The target is intraflagellar transport protein 56, from Ecdysozoa.
Target sequence: MTTGRQCMASTFFLMKQFEDVLLYLSSVKTYFPNDDAFNFNYAQAKAATGAYAEAEETFLLIQSEKVRSDYVYLSWLARCYIMNRKARLAWELYLKMETSAESFSLLQVIANDCYKMGQFYYSAKAFDVLERLDPNPEYWEGKRGACIGLFQMIIANLEPK
Starting binder, a 92-residue minibinder: DDDDDEDERMLKKMKKLFEKLKKRFKSSDDPDDEERIFDILEQLIEAAGFFRSMYESGGSDDHHDSFFSSDSFEFLSDFLDDAESFLSDYRR

Modelled complex:
Amino acid sequence: MTTGRQCMASTFFLMKQFEDVLLYLSSVKTYFPNDDAFNFNYAQAKAATGAYAEAEETFLLIQSEKVRSDYVYLSWLARCYIMNRKARLAWELYLKMETSAESFSLLQVIANDCYKMGQFYYSAKAFDVLERLDPNPEYWEGKRGACIGLFQMIIANLEPK
Amino acid sequence: DDDDDEDERMLKKMKKLFEKLKKRFKSSDDPDDEERIFDILEQLIEAAGFFRSMYESGGSDDHHDSFFSSDSFEFLSDFLDDAESFLSDYRR
């Protein structure tokens, strides 16, 4: 089995693969104008390599409602929105979903990623819904932490000097 | 060493802050400063609303009295009523 160095090497290799994929897709994109399948792969490669603004733009080019309602698409787009500090848009993606295991998973992404990015309002909203759907102390504690974070940001706005 | 006591101290701090901001807003003669204070007051109300929802959700069908006190819920409700009334009077 792999060692810790082998696990790190595997992670680095995967990042290199996405960079190589991105380079290849960029070289052939003129052959696939307005191709939803192409743009889906292209946007994922951009997001996986940290180009979240470009990934967001590319995901929004996709018009197929079947793709746009797919959880893989929604989760990638939501993560791009959150990384681009557009937590409200990620929340709106959730609101359009029917209640399901997938919508629950998206809530977890929103709650946790918004918390890490300091977008505490939407983190608190997401933890609130999670706790109501599954009364788990972890979600209540997450909501409490997000609420405290929001208040601390308000205080910093008043005492920034 | 009760988390509810710390939350109640936080809520009292929020109310003191709200009263301080109201006073600063009324005494301000700078439109940009007034708008900044107004935006902060709206954020404070949103934060207070989330804190109230914690007390509501945890206590609706739950025997966890240690998470919620009727004093804290009343305090938040009174605070939110006062804050929303103030903003309604001065909204532009």
């Amino acid at each position: 089995m792999t060692t810790g160095r082998q696990c790190m090497a595997s992670t680095f290799f995967l990042m290199k693969q996405f960079e190589d994929v991105l380079l290849y897709l960029s070289s052939v994109k003129t052959y696939f104008p307005n191709d939803d399948a192409f743009n889906f792969n292209y946007a994922q490669a951009k997001a996986a390599t940290g180009a979240y603004a470009e990934a967001e733009e590319t995901f929004l080019l996709i018009q197929s409602e079947k793709v746009r309602s797919d959880y893989v698409y929604l989760s990638w787009l939501a993560r791009c929105y959150i990384m681009n500090r557009k937590a409200r848009l990620a929340w709106e993606l959730y609101l359009k979903m029917e209640t399901s295991a997938e919508s629950f998973s998206l809530l977890q992404v929103i709650a946790n990623d918004c918390y890490k990015m300091g977008q505490f309002y939407y983190s608190a909203k997401a933890f609130d819904v999670l706790e109501r759907l599954d009364p788990n102390p972890e979600y209540w504690e997450g909501k409490r932490g997000a609420c405290i974070g929001l208040f601390q940001m308000i205080i910093a706005n008043l005492e920034p000097k | 060493d009760d988390d509810d006591d710390e939350d109640e101290r936080m809520l009292k701090k929020m109310k003191k802050l709200f009263e301080k901001l109201k006073k600063r807003f009324k005494s301000s003669d700078d439109p940009d400063d007034e708008e900044r204070i107004f935006d902060i007051l709206e954020q404070l109300i949103e934060a207070a609303g989330f804190f109230r929802s914690m007390y509501e959700s945890g206590g609706s069908d739950d025997h966890h009295d240690s998470f919620f006190s009727s004093d804290s819920f009343e305090f938040l409700s009174d605070f939110l009523d006062d804050a929303e009334s103030f903003l309604s009077d001065y909204r532009r």
The structures and the changes in binding described here are all computed predictions, not measurements.

The first mutant carried two edits, D3I and F51L, and the modelled interaction stayed about as strong as before. D3, near the start of the binder's helix 1, had only a marginal contact with target R144, and I3 was just as marginal against target W140 and R144. F51, in helix 2, sat against target C147 and I148; L51 kept C147 and touched F151 instead of I148. Leucine is smaller than phenylalanine but still greasy, which may be why the swap was tolerated. The two edits were made together, so neither can be judged alone. The parent sequence stayed as it was.

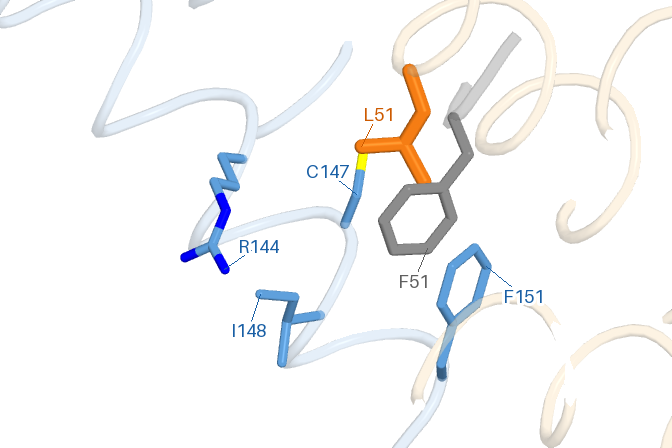
Close-up of the F51L edit, with the old side chain in gray, the new one in orange and target residues R144, C147, I148 and F151 in blue. Only one of the repeated predictions is pictured each time, with dashes for its possible hydrogen bonds; the text follows the consensus of the predictions, so the two can differ.

The next mutant, A47G, made no clear difference to predicted affinity. A47 is in the middle of helix 2, where its small side chain packed against target L150. G47, with no side chain to offer, was left with marginal contacts to target C147, L150 and F151. Around it, binder F50 lost target Y121 but reached D128, and L17 picked up I155. So little side chain was removed that a small effect seems reasonable. The edit was not kept.

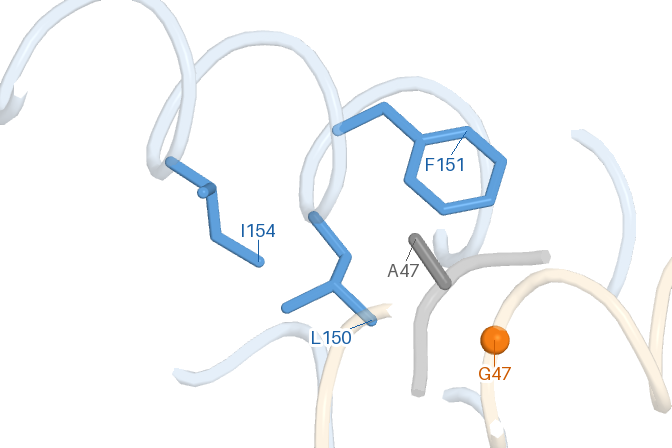
Close-up of the A47G edit, with target residues L150, F151 and I154.

F50W was another edit in helix 2, and it came out ahead of the parent sequence in the prediction. F50 already lay against target Y121, A124, K125 and C147. W50 held all four, added packing on D128 and formed a hydrogen bond with that same residue. The likely reason is that tryptophan is a larger aromatic that can also hydrogen-bond, which phenylalanine's side chain cannot do. W50 was carried forward into the parent sequence.

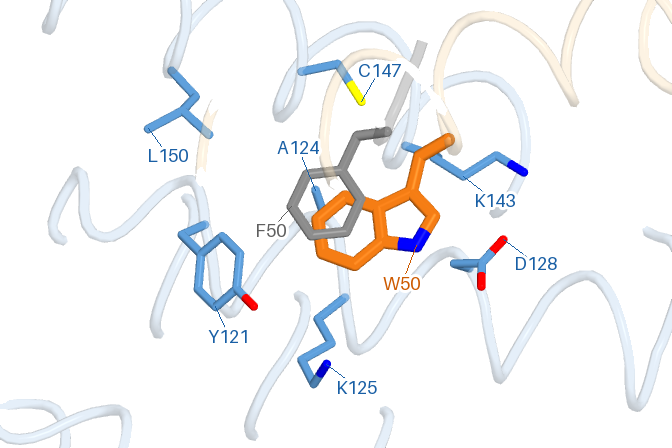
Close-up of the F50W edit, with target residues Y121, A124, K125, D128, K143, C147 and L150.

With W50 in place, the M14N mutant was predicted to bind far more weakly. M14 sits in helix 1, and in the parent sequence it packed on target F151. The model of the mutant was too uncertain for the contacts of N14 to be read, so what replaced that packing is unknown. A plausible reading is that a polar asparagine is a poor partner for an aromatic ring that had been covered by a greasy side chain. M14 stayed.

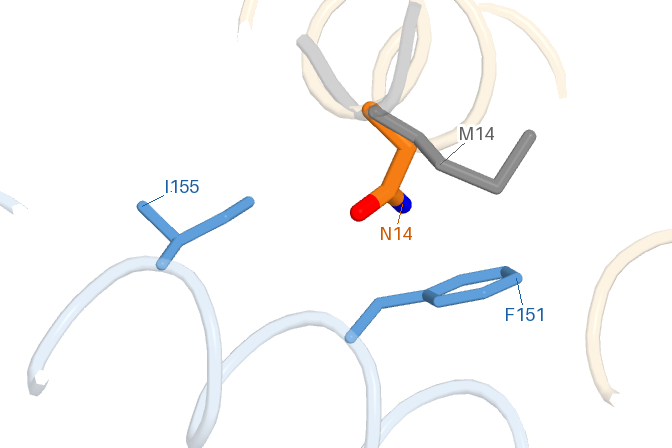
Close-up of the M14N edit, with target residues F151 and I155.

M54D, near the end of helix 2, also had a negative predicted effect, though a less severe one. M54 had lain across target W140, K143 and R144. D54 formed a salt bridge with K143, but its packing on all three residues was gone. The hydrogen bonds from binder S53 to K143 and from W50 to D128 disappeared as well. One new charge pair probably did not make up for the lost hydrophobic cover. The parent sequence kept M54.

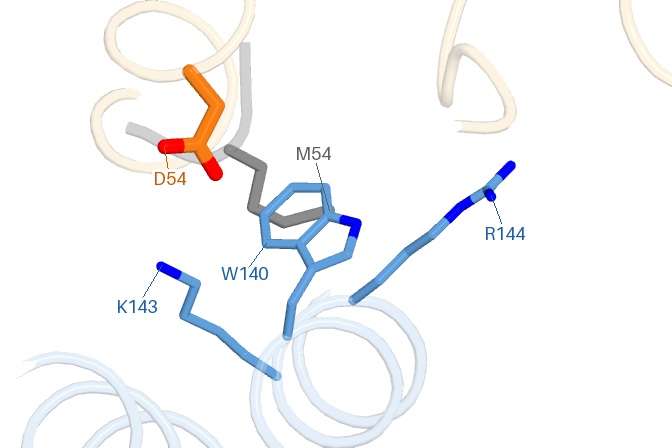
Close-up of the M54D edit, with target residues W140, K143 and R144.

D7P, in the first half of helix 1, weakened the modelled interaction. D7 had made a salt bridge with target R144, and P7 made no lasting contact with the target. Binder L17 also lost its packing on I154, and W50 its hydrogen bond to D128. Proline has no charge to pair with arginine, which probably accounts for part of the drop; it also tends to disturb helices, and this single edit cannot separate the two effects. D7 was retained.

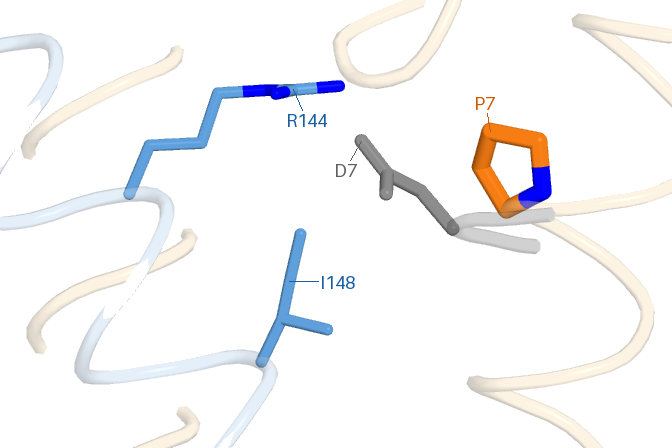
Close-up of the D7P edit, with target residues R144 and I148.

The double mutant D3E, L21F was predicted to weaken binding. On paper both positions gained something. D3 had hardly met target R144, whereas E3 packed on it and formed a salt bridge. L21, further along helix 1, had no stable contact in the parent model, whereas F21 packed on target L158. Against that, S53 lost its hydrogen bond to K143, and L17 exchanged I154 for E159. The contacts do not explain the result, and the pairing hides which edit was responsible. Neither was adopted.

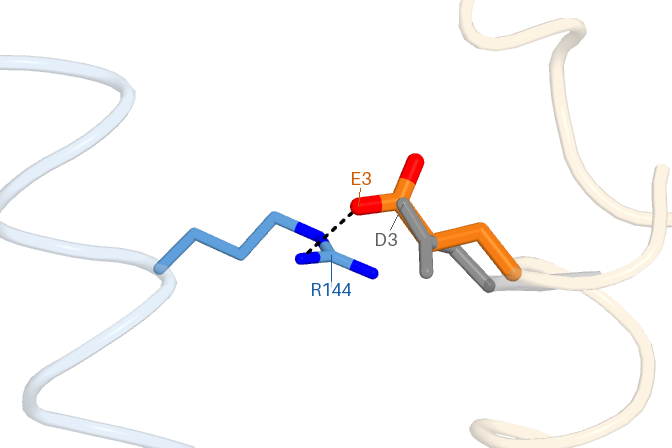
Close-up of the D3E edit, with target residue R144.

A48L, in helix 2, left predicted affinity essentially unchanged. A48 was only just within reach of target F151, while L48 packed on it properly. Meanwhile the neighboring F51 let go of target I148. The larger greasy side chain may have gained at one spot roughly what was lost at the other. A48 remained in the parent sequence.

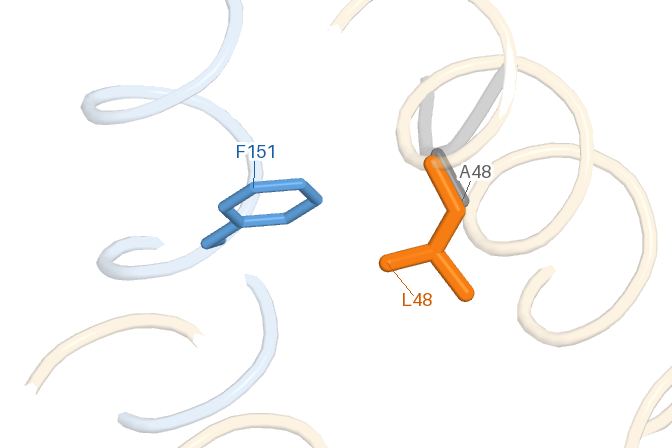
Close-up of the A48L edit, with target residue F151.

The next mutant combined D3Y with E46D, and its predicted affinity rose by a large margin. Y3 packed on target R144, where D3 had made only slight contact. In helix 2, E46 had packed on target Y121, hydrogen-bonded to it and formed a salt bridge with K125. D46 kept both interactions with Y121 but lost the salt bridge, as might be expected of a shorter acid. An aromatic ring resting on arginine is a plausible source of the gain, but the edits were never tested apart, so the credit cannot be assigned. Both Y3 and D46 joined W50 in the parent sequence.

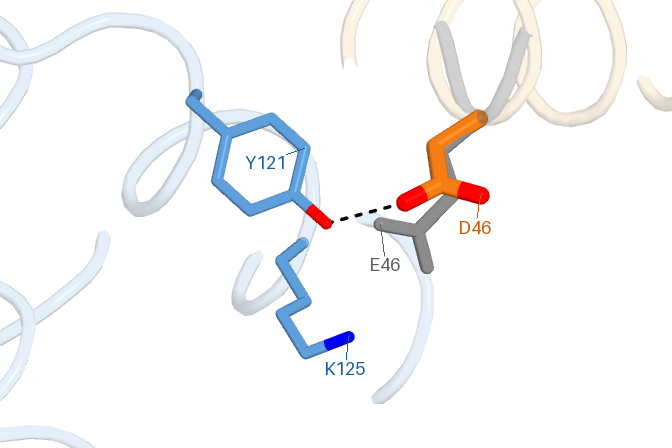
Close-up of the E46D edit, with target residues Y121 and K125.

A47V returned to the middle of helix 2, and the mutant came out behind. In the current parent model A47 packed on target F151; V47 packed on L150 instead. Several neighbors lost contacts too: L17 with I155, I40 with I154 and Q43 with Y121. Valine is bulkier than alanine, so it may have crowded a tight spot, which would also fit the indifference to glycine here. A47 stayed.

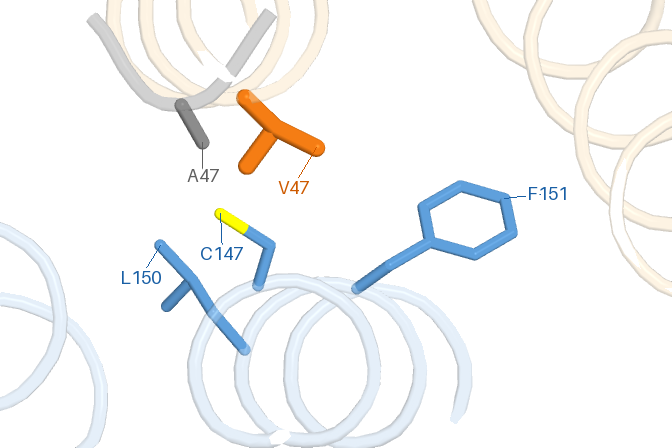
Close-up of the A47V edit, with target residues C147, L150 and F151.

H64E, in the loop after helix 2, produced no meaningful shift in the prediction. H64 had packed on target W140, and E64 had no stable contact with the target at all. The loss of that contact without a penalty suggests that it contributed little. H64 was left in place.

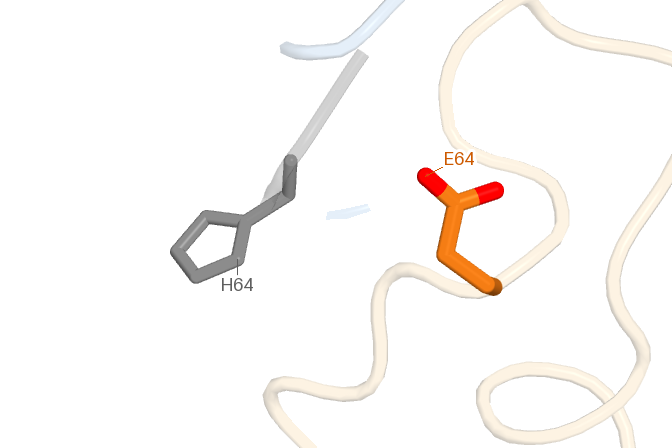
Close-up of the H64E edit, with the old binder laid onto the new pose and no target residue close enough to be drawn.

Q43T and F51M, both in helix 2, were tried together, and the modelled binding held level. Q43 had packed on target Y121; T43 did the same and added L150. F51 had touched C147, I148 and F151, and M51 kept all but I148. Binder I40 also lost I154. These are modest exchanges between side chains that can all make nonpolar contact, which fits a flat result. Neither edit was taken up.

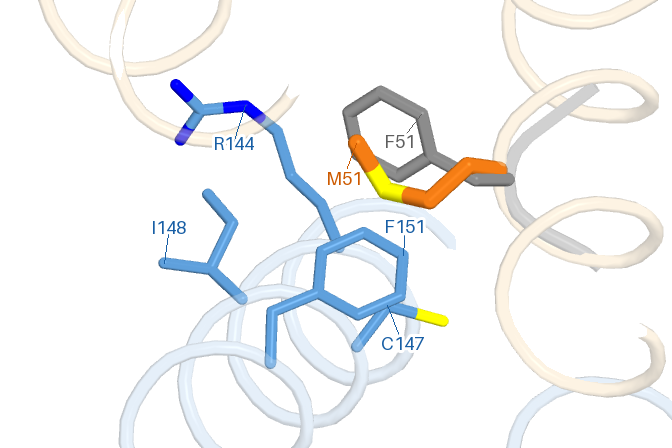
Close-up of the F51M edit, with target residues R144, C147, I148 and F151.

L17A, in the middle of helix 1, was predicted to strengthen binding. L17 had packed on target I154, I155 and L158, and A17 kept only I155. Elsewhere, M10 gained Q152, L11 gained F151, and K20 formed a hydrogen bond to the backbone of L158. The smaller side chain may have let its neighbors settle closer, though the contacts do not prove it. A17 entered the parent sequence alongside Y3, D46 and W50.

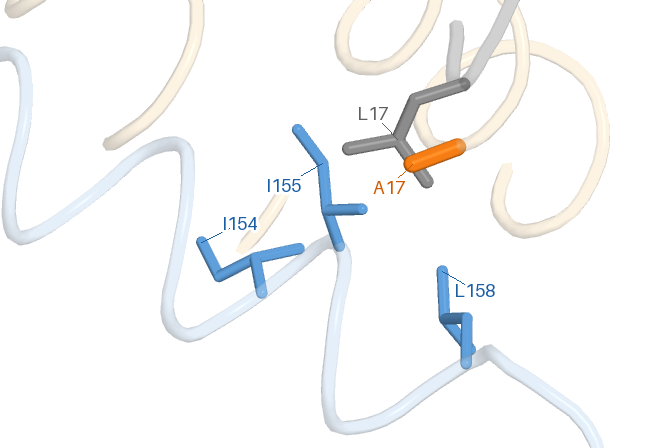
Close-up of the L17A edit, with target residues I154, I155 and L158.

F51M and M54L formed another helix 2 pair, and the mutant was predicted to bind about as well as the parent sequence. M51 touched the same target residues as F51 had: R144, C147, I148 and F151. L54 likewise matched M54 on W140, K143 and R144. Further away, A17 lost I155 and K20 lost its hydrogen bond to L158. Trading one hydrophobic side chain for another probably preserved most of the cover. Both original residues were kept.

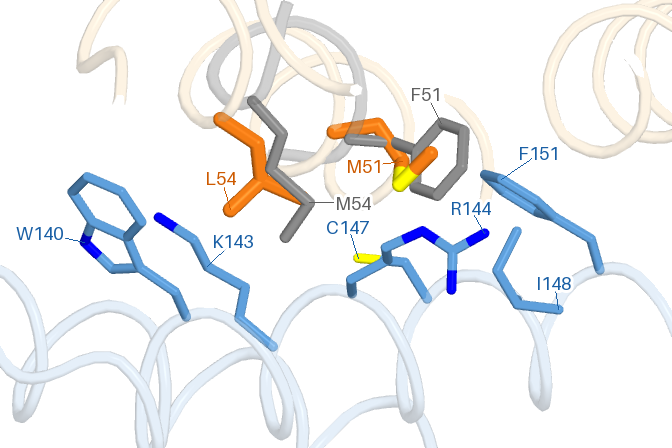
Close-up of the F51M and M54L edits, with target residues W140, K143, R144, C147, I148 and F151.

W50I replaced the tryptophan acquired earlier, and the predicted effect was close to neutral. W50 had packed on target Y121, A124, K125, D128, K143 and C147 and hydrogen-bonded to D128. I50 kept K125, D128, K143 and C147 but lost the other two and the hydrogen bond. In its favor, L44 gained L150, and D46 formed a salt bridge with K125. Those gains may have offset the losses. W50 stayed in the parent sequence.

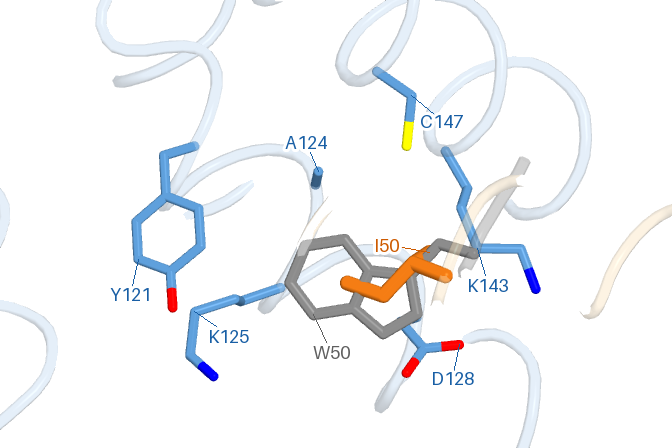
Close-up of the W50I edit, with target residues Y121, A124, K125, D128, K143 and C147.

The overall best design was therefore the starting binder with D3Y, L17A, E46D and F50W, and its predicted affinity was far above that of the start.
Final binder: DDYDDEDERMLKKMKKAFEKLKKRFKSSDDPDDEERIFDILEQLIDAAGWFRSMYESGGSDDHHDSFFSSDSFEFLSDFLDDAESFLSDYRR

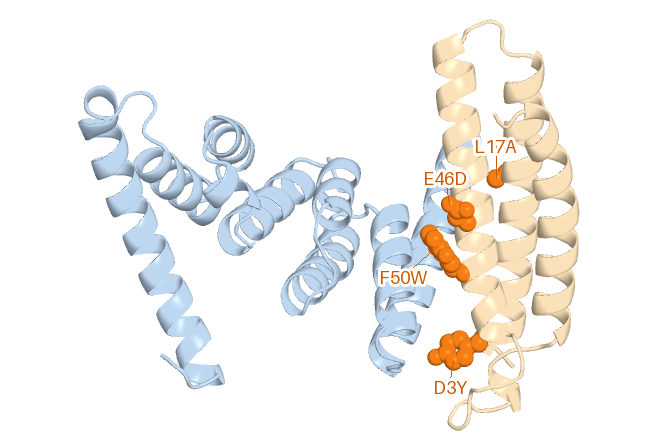
The whole final complex, with the target in pale blue, the binder in pale orange and the side chains that differ from the start shown as orange spheres.

Taken together, the predictions favor a binder that lays two helices over a greasy patch edged with charge. In helix 1, M14 covers target F151, and a polar asparagine there was heavily penalized. D7 pairs with target R144, so an acid is favored and proline is best avoided. Position 17 did better with a small alanine than with leucine, although the reason is uncertain.

In helix 2, position 50 favors a large hydrophobic side chain. Tryptophan beat phenylalanine, but isoleucine later did about as well, so the ring and its hydrogen bond to D128 look helpful rather than essential. Position 54 wants a hydrophobic side chain over W140, K143 and R144: leucine passed alongside F51M, while aspartate failed despite its salt bridge. Position 51 accepted leucine or methionine, always with a second edit present. Position 47 should stay small, since glycine was tolerated and valine was not.

The lessons at positions 3 and 46 are less secure. Y3 and D46 together brought a large predicted gain, but they were never separated, and Y3 is not among the contacts of the final model. At position 3, isoleucine and glutamate brought no gain in their own pairings. D46 does still hold Y121 in the final model, so a short acid there is a reasonable choice. The broader caution is that an added contact, even a salt bridge, did not reliably bring stronger predicted binding.